# Designing a minibinder for a BLUF domain protein

How does a small protein cover a surface that mixes greasy side chains, charged groups and strand backbone? Hydrophobic patches need close packing, while any polar group buried along the way needs a partner to replace the water it loses.

The target is a BLUF domain-containing protein from Azospirillum thermophilum. All structures and binding effects here come from computation, not from laboratory measurement.

Target sequence: MVFVRPPSQSAGDDGIVLSIAYISIASKDLSAEELSALVDQSAASNARDGITGMLVYHAGQFMQVIEGPEEAIKALMLRIRRDPRHHDVYELFRRPVTEREFPTWTMTLCNSEALTVKDRSVLSDYLHQVRAGTGVGADREDAARFGTALLEQFCKAMLRHRPC

The starting binder has 86 residues, forming three helices and a final strand: MKEELEKLANETLKMFKNADEETSLEEIQSKFFEFLRLLNKFRDENPEDEEDIEFFSELALKLQVMYFLLAISRGSPDFYVVFFPQ

Backbone model:
């Protein structure tokens, strides 16, 4: 059963933000120019509809987190599933959130080659920590949303260390 | 089907644990997509298994982030991030 009314809280009952994360496979390898064009095509629509988020691309693979008003996010997700520029769309989660993860930023295409040596070292150390604590059995013993927690840490690291 | 999902996830995790500069990112990605395809089928055929779907979806998130961290740590040239304005 889906609860259609938010839990009791002080404010923002009508302002439910829906968050969706998905992974997909690009229909062809994309250049930086092609990615920029894709981003530009969606920028005005996302701004108009109050949609924020993050898109990651590497080696023909997309991952995207989108946040916004429930109906806008649902409509955007339908358009995303129909877009012939990718296929094999795997929705990882769809859930309400009380606070946006991506409240303010600019539409900027950032290349990881712009990361400093220090930033890469920090992310590499983080990977080693994650690898050291990894196994399916150990994951069942972790907090229920261990993957979401890792994604949130990744998003914060990318925002702080912006590869542009 | 759950056992095969766990097997694929563990195989992918093992590839991350054993990864060095010679390890193929493409091979890791291929194994991960094999896991995702099976997860999508499991979700379609077993929509009532909410607890297991959530667990494997969280595992997919973890594997995806690990892939990106590995690609970044190697300085892969075609890694791009875009943030959407509010």
């Amino acid at each position: 059963m889906v609860f259609v009314r938010p839990p009791s809280q002080s404010a923002g009952d009508d302002g439910i933000v829906l968050s969706i994360a998905y992974i997909s496979i690009a229909s062809k390898d994309l250049s930086a120019e092609e990615l920029s064009a894709l981003v530009d095509q969606s920028a005005a629509s996302n701004a108009r509809d109050g949609i924020t988020g993050m898109l990651v691309y590497h080696a023909g693979q997309f991952m995207q987190v989108i946040e916004g008003p429930e109906e806008a996010i649902k409509a955007l997700m339908l358009r995303i599933r129909r877009d012939p520029r990718h296929h094999d769309v795997y929705e990882l989660f769809r859930r309400p959130v009380t606070e946006r993860e991506f409240p303010t930023w600019t539409m900027t295409l950032c290349n990881s080659e712009a990361l400093t040596v220090k930033d890469r070292s920090v992310l590499s150390d983080y990977l080693h920590q994650v690898r050291a604590g990894t196994g399916v059995g150990a994951d069942r013993e972790d907090a229920a949303r261990f993957g979401t927690a890792l994604l949130e840490q990744f998003c914060k690291a990318m925002l702080r260390h912006r590869p542009c | 089907m759950k056992e095969e999902l766990e097997k694929l996830a563990n195989e992918t995790l093992k590839m991350f644990k054993n990864a060095d500069e010679e390890t193929s990112l493409e091979e890791i990605q291929s194994k991960f997509f094999e896991f995702l395809r099976l997860l999508n089928k499991f979700r379609d055929e077993n929509p009532e298994d909410e607890e297991d779907i959530e667990f494997f979806s969280e595992l997919a998130l973890k594997l995806q982030v690990m892939y990106f961290l590995l690609a970044i740590s190697r300085g892969s040239p075609d890694f791009y991030v875009v943030f959407f304005p509010q």

Each variant is compared with the parent, the best design so far. Binder residues are identified by position; names such as F154 always belong to the target.

## 1. Positions 61, 62 and 84

The substitutions are L to F at position 61, K to M at position 62 and F to A at position 84. In helix 3, the leucine touches L92, F93 and L151 and the lysine pairs with D139; the strand's phenylalanine touches T52 and M107.

The variant is predicted to perform on par with the parent, which stays. Position 61 keeps similar hydrophobic partners, methionine loses the salt bridge, and alanine retains only a backbone hydrogen bond to G53. Neither the lysine's charge nor the ring at 84 seems essential.

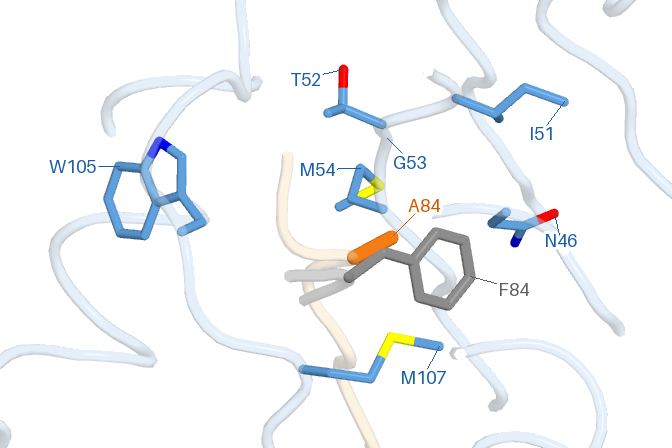
F to A at position 84 near T52, G53 and M107, with the old side chain gray, the new one orange and target residues blue. Each close-up shows one of several predicted models, with close polar atoms joined by dashes; the description keeps to bonds found in a majority of the models.

## 2. Positions 16, 64 and 68

This variant carries F to W at position 16, Q to F at position 64 and F to Y at position 68. The old residues respectively bond to R131 through the backbone, hydrogen-bond to Q61, and touch V56, M63 and F154.

The binder is predicted to bind more weakly. Both hydrogen bonds disappear, and tyrosine brings a hydroxyl into hydrophobic surroundings. Any of these could contribute.

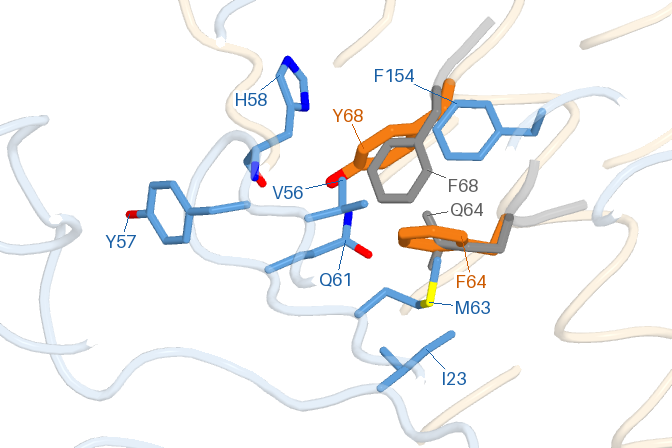
F to Y at position 68 and Q to F at position 64, near V56, Q61, M63 and F154.

## 3. Positions 55, 65 and 69

Helix 3 takes F to Q at position 55, V to L at position 65 and L to G at position 69. The phenylalanine touches V136 and F146, the valine L150, L151 and F154, and the leucine Y126 and L127.

The modelled grip neither tightens nor loosens. Positions 55 and 69 lose nearly all contact, while the new leucine reaches L127, V130 and M158, perhaps filling space that glycine vacates.

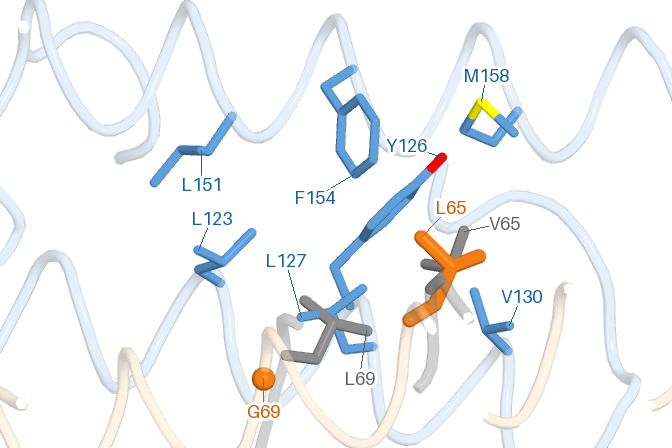
V to L at position 65 and L to G at position 69, near L127, V130 and F154.

## 4. Positions 55, 65 and 84

Next come F to G at position 55, V to T at position 65 and F to L at position 84, replacing residues that meet F146, L151 and T52, respectively.

Together they have no appreciable effect on predicted binding. Glycine grazes R140, threonine touches L150, and leucine keeps the G53 backbone bond. Threonine's valine-like shape may excuse its hydroxyl.

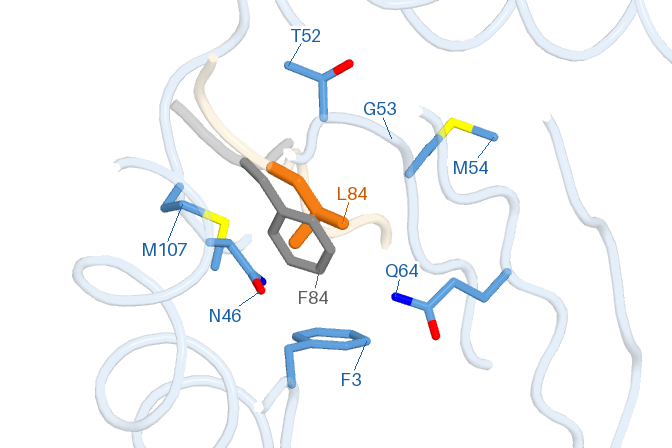
F to L at position 84, near T52, G53 and M107.

## 5. Positions 80, 81 and 83

The strand takes Y to N at position 80, V to I at position 81 and F to L at position 83. The tyrosine lies against A32, L35 and L109; the other two touch M54 and M158.

This variant is expected to bind about as well as the parent. Asparagine keeps the backbone pairing with Y57; position 81 loses its pairing with C110, but 83 gains one with T106. Backbone bonding may make the strand forgiving.

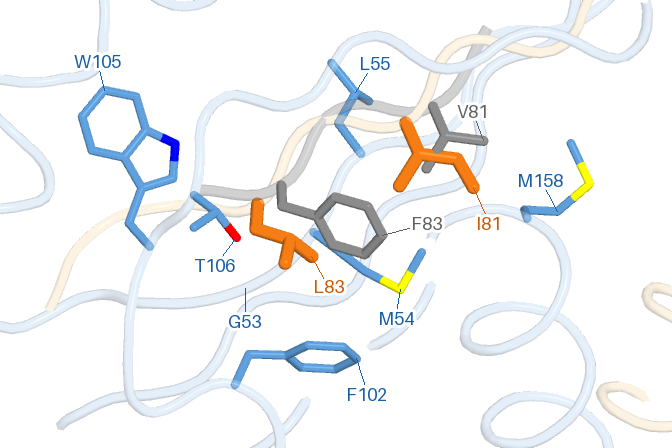
F to L at position 83 and V to I at position 81, near M54, W105 and T106.

## 6. Positions 36, 55 and 60

The substitutions are L to Q at position 36, F to W at position 55 and A to K at position 60. The leucine, in helix 2, covers I23 and Y90; the phenylalanine meets F146, and the alanine grazes L92.

The variant is predicted to perform far worse than the parent, and the binder shifts on the target. Lysine pairs with D88, tryptophan touches R140, and glutamine leaves I23 and Y90. Lost hydrophobic cover or added bulk could be responsible.

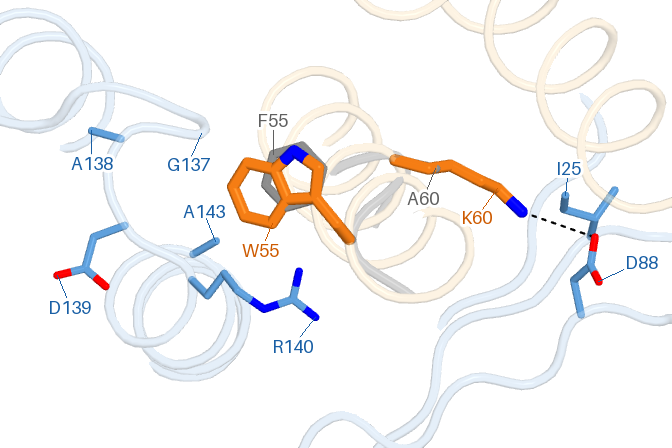
F to W at position 55 and A to K at position 60, near R140 and D88, with the old binder laid onto the new pose.

## 7. Positions 13, 58 and 70

Here we have L to T at position 13, E to D at position 58 and L to H at position 70. The leucines touch T134 and L127, respectively; the glutamate pairs with R95 and hydrogen-bonds to G147 and T148.

Predicted binding is about as strong as before. Threonine meets V136, and the shorter aspartate keeps only the G147 bond. Histidine adds a hydrogen bond to R131, possibly compensating.

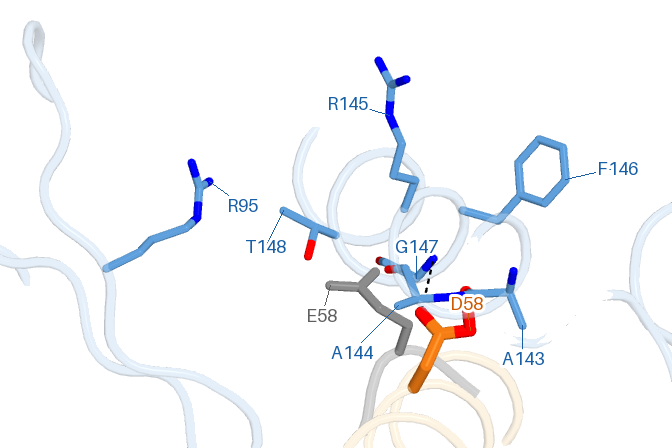
E to D at position 58, near R95, G147 and T148.

## 8. Positions 61, 64 and 72

This variant combines L to H at position 61, Q to F at position 64 and I to V at position 72. The old residues meet the L92/F93 patch, Q61, and L123/F154/M158, respectively.

The modelled grip loosens sharply. Histidine keeps only F93, phenylalanine again forfeits the Q61 bond, and valine makes only glancing contact. Since phenylalanine was tolerated at 61, histidine's polarity is more suspect than its ring.

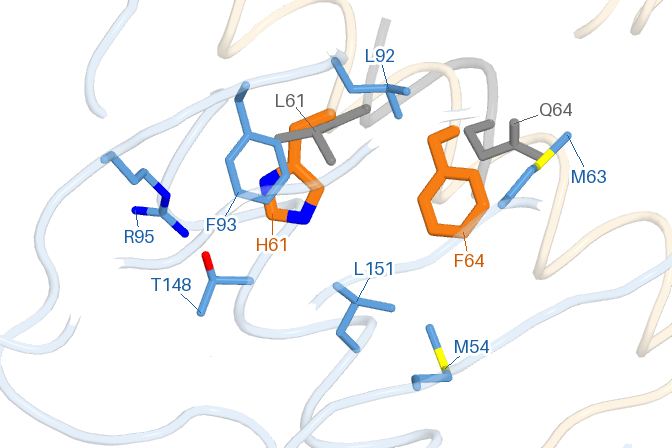
L to H at position 61 and Q to F at position 64, near M63, L92 and F93.

## 9. Positions 16, 32 and 65

The substitutions are F to Y at position 16, F to R at position 32 and V to R at position 65. The old residues contact R131, I23 and L150/L151/F154, respectively.

They greatly impair predicted binding. Tyrosine keeps the backbone bond, but position 32 nearly loses I23, and 65 moves to F146 and G147. Charged side chains probably suit these greasy patches poorly.

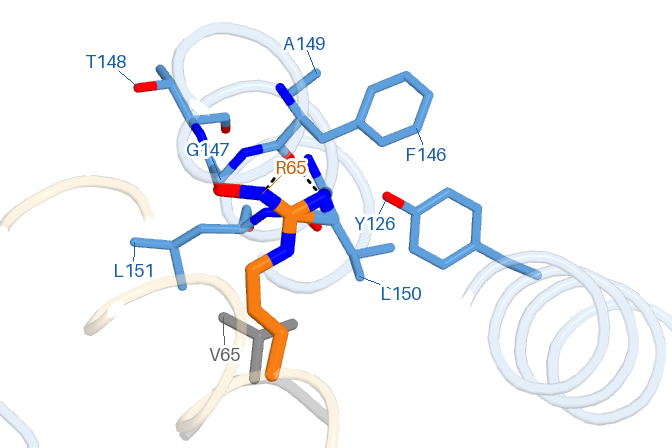
V to R at position 65, near F146, G147, L150 and L151.

## 10. Positions 59, 83 and 85

Next are L to M at position 59, F to I at position 83 and P to S at position 85. The leucine touches F146, the phenylalanine M54, F102 and L159, and the proline W105 and M107.

This variant is predicted to bind more avidly and becomes the parent, carrying all three substitutions forward. Methionine makes no lasting contact, isoleucine keeps M54 and L159, and serine hydrogen-bonds to W105. Serine supplies the backbone NH and hydroxyl that proline lacks, a plausible but unisolated benefit.

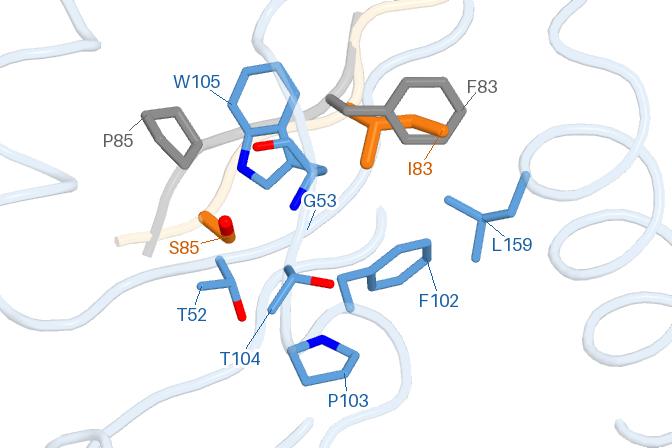
F to I at position 83 and P to S at position 85, near T52, W105 and L159.

## 11. Positions 17, 57 and 69

This variant has K to N at position 17, S to R at position 57 and L to M at position 69. The lysine's backbone bonds to R131, the serine hydrogen-bonds to Y90, and the leucine touches Y126, L127 and F154.

It is predicted to perform worse than the parent. Asparagine and methionine preserve those contacts, while arginine trades the Y90 bond for contact with L92, making position 57 the likeliest cause.

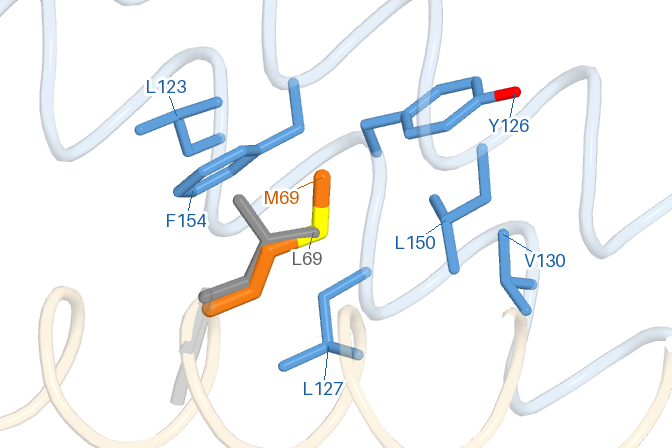
L to M at position 69, near Y126, L127 and F154.

## 12. Positions 65, 80 and 83

The substitutions are V to W at position 65, Y to I at position 80 and I to L at position 83. The old residues touch L150/L151/F154, L35/L109 and M54/M158/L159, respectively.

The binder is predicted to bind more weakly. Tryptophan adds M54 and M63, but position 80 switches its backbone pairing from Y57 to C110, and 83 keeps only M54. The bulky ring may push the strand out of register.

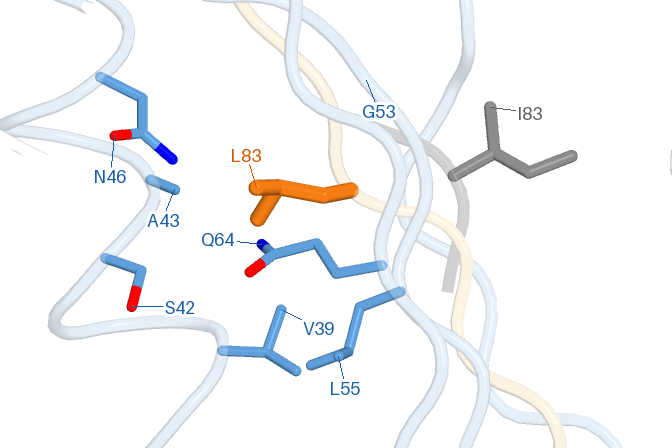
I to L at position 83, near V39, G53 and L55.

## 13. Positions 39, 61 and 84

Here we have L to T at position 39, L to N at position 61 and F to L at position 84. The leucines touch Y90 and L92/F93/L151, respectively, and the phenylalanine meets N46, T52 and M54.

The modelled grip loosens greatly. Threonine and asparagine lose those partners, while leucine holds only G53. Leucine at 84 was tolerated earlier, so suspicion falls mainly on the polar replacements, especially at 61.

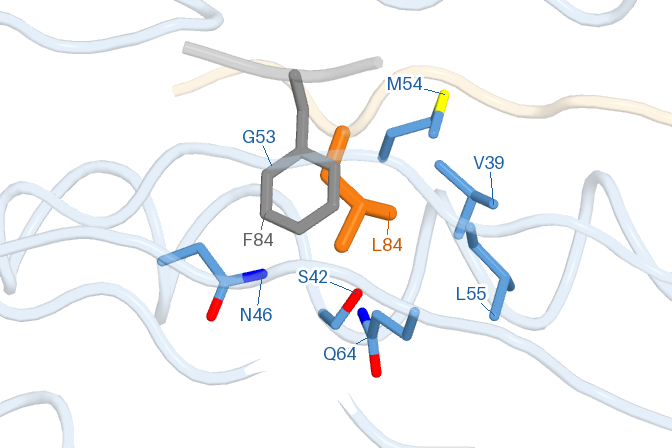
F to L at position 84, near N46, G53 and M54.

## 14. Positions 16, 65 and 79

This variant carries F to V at position 16, V to Q at position 65 and F to Y at position 79. The old residues contact R131, L150/L151/F154 and V56/H58, respectively.

The combination severely impairs predicted binding. Valine keeps the backbone bond and tyrosine adds F154, but glutamine abandons L151 and F154, and position 58 loses its hydrogen bonds. As with arginine, a long polar side chain at 65 seems disruptive.

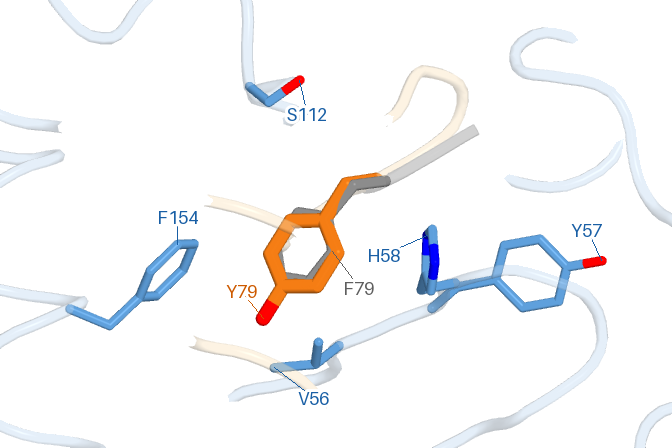
F to Y at position 79, near V56, H58 and F154.

## 15. Positions 16, 36 and 82

The substitutions are F to L at position 16, L to V at position 36 and V to L at position 82. The old residues contact R131, I23 and V39/L109, respectively.

This variant is predicted to bind more avidly and becomes the parent with all three. Position 16 keeps its backbone bond, 36 adds Y90 and L92, and 82 adds L35 and L55. Closer hydrophobic fit probably helps, though no single substitution can claim the gain.

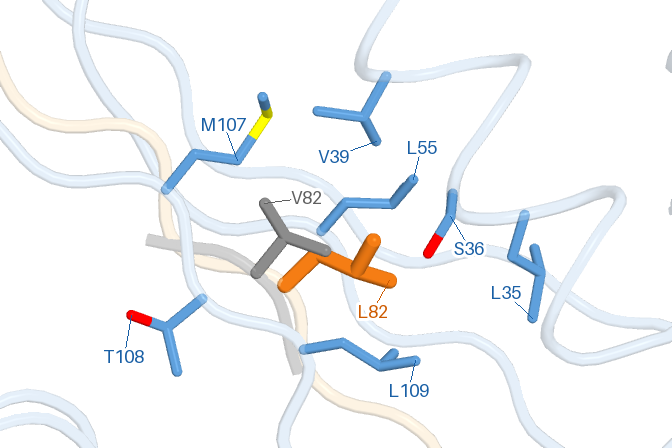
V to L at position 82, near L35, V39, L55 and L109.

## 16. Positions 55, 68 and 73

Helix 3 takes F to Y at position 55, F to L at position 68 and S to V at position 73. The phenylalanines touch F146 and V56/M63/F154, respectively; the serine grazes L127.

The variant is predicted to perform on par with the parent, which stays. Tyrosine meets R140, valine touches L123, S124 and L127, and leucine keeps the ring's partners. Position 68 apparently need not be aromatic.

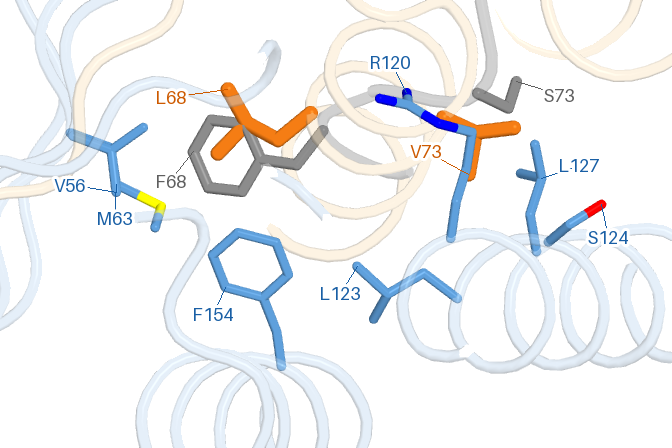
F to L at position 68 and S to V at position 73, near V56, L123, L127 and F154.

## 17. Positions 33, 58 and 80

Next come F to M at position 33, E to P at position 58 and Y to I at position 80. The phenylalanine spans I23, I25, Q61 and Y90, the glutamate bonds to R95, G147 and T148, and the tyrosine touches L35 and L109.

Predicted binding is weaker. Isoleucine keeps most contacts, but methionine covers less, and proline loses the polar bonds. Unlike the tolerated aspartate, proline may also distort helix 3.

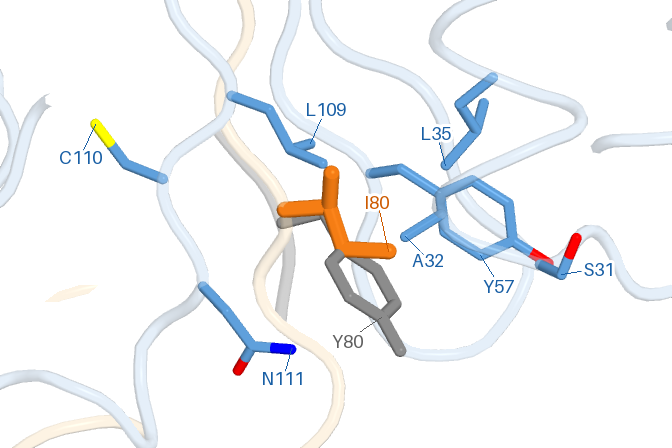
Y to I at position 80, near A32, L35, Y57 and L109.

## 18. Positions 29, 73 and 83

The substitutions are Q to R at position 29, S to V at position 73 and I to F at position 83. The glutamine hydrogen-bonds to Q61, the serine grazes L127, and the isoleucine touches M54 and L159.

The modelled grip is essentially unchanged, so the parent stays. Arginine loses the hydrogen bond, valine again reaches L123, and phenylalanine adds F102, M158 and R162. Extra contacts alone do not seem to ensure a gain.

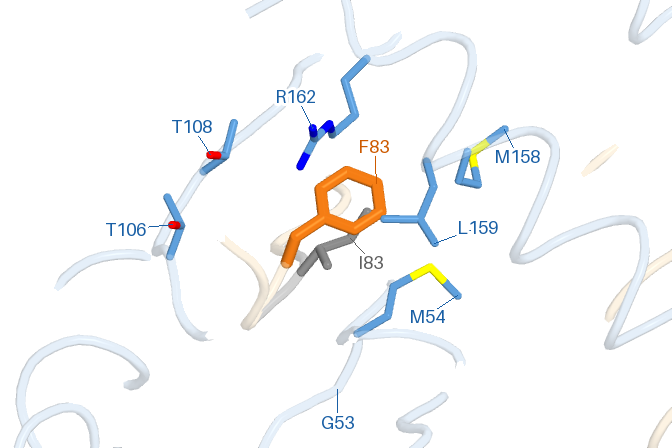
I to F at position 83, near M54, M158, L159 and R162.

## What the target wants

The best design is variant 15, which includes the substitutions from variant 10. It is predicted to bind better than the start, with a confidently modelled interface.

Final sequence: MKEELEKLANETLKMLKNADEETSLEEIQSKFFEFVRLLNKFRDENPEDEEDIEFFSEMALKLQVMYFLLAISRGSPDFYVLIFSQ

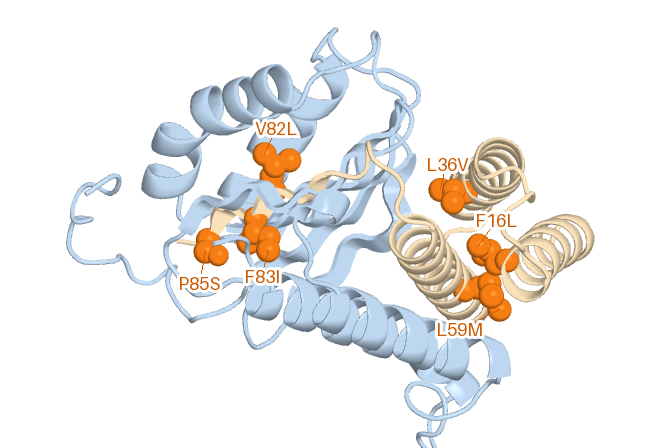
The final complex, with the target pale blue, the binder pale orange and side chains that differ from the start as orange spheres.

The predictions favor a hydrophobic face on helix 3: leucine or phenylalanine at 61 against L92 and F93, a compact residue at 65 against L150, L151 and F154, and nonpolar side chains at 68 and 72. In helix 2, they favor phenylalanines at 32 and 33 and valine at 36, covering I23, Y90 and L92.

Along the strand, they favor backbone pairing from 79 to 84, with leucine at 82 and serine at 85. Glutamine at 64 and an acid at 58 appear worth keeping, while 55 accepts several residues.

The substitutions to avoid, inferred from combined changes, are polar residues at 36 and 61, arginine at 32 or 57, long polar or very bulky residues at 65, phenylalanine at 64, and proline at 58.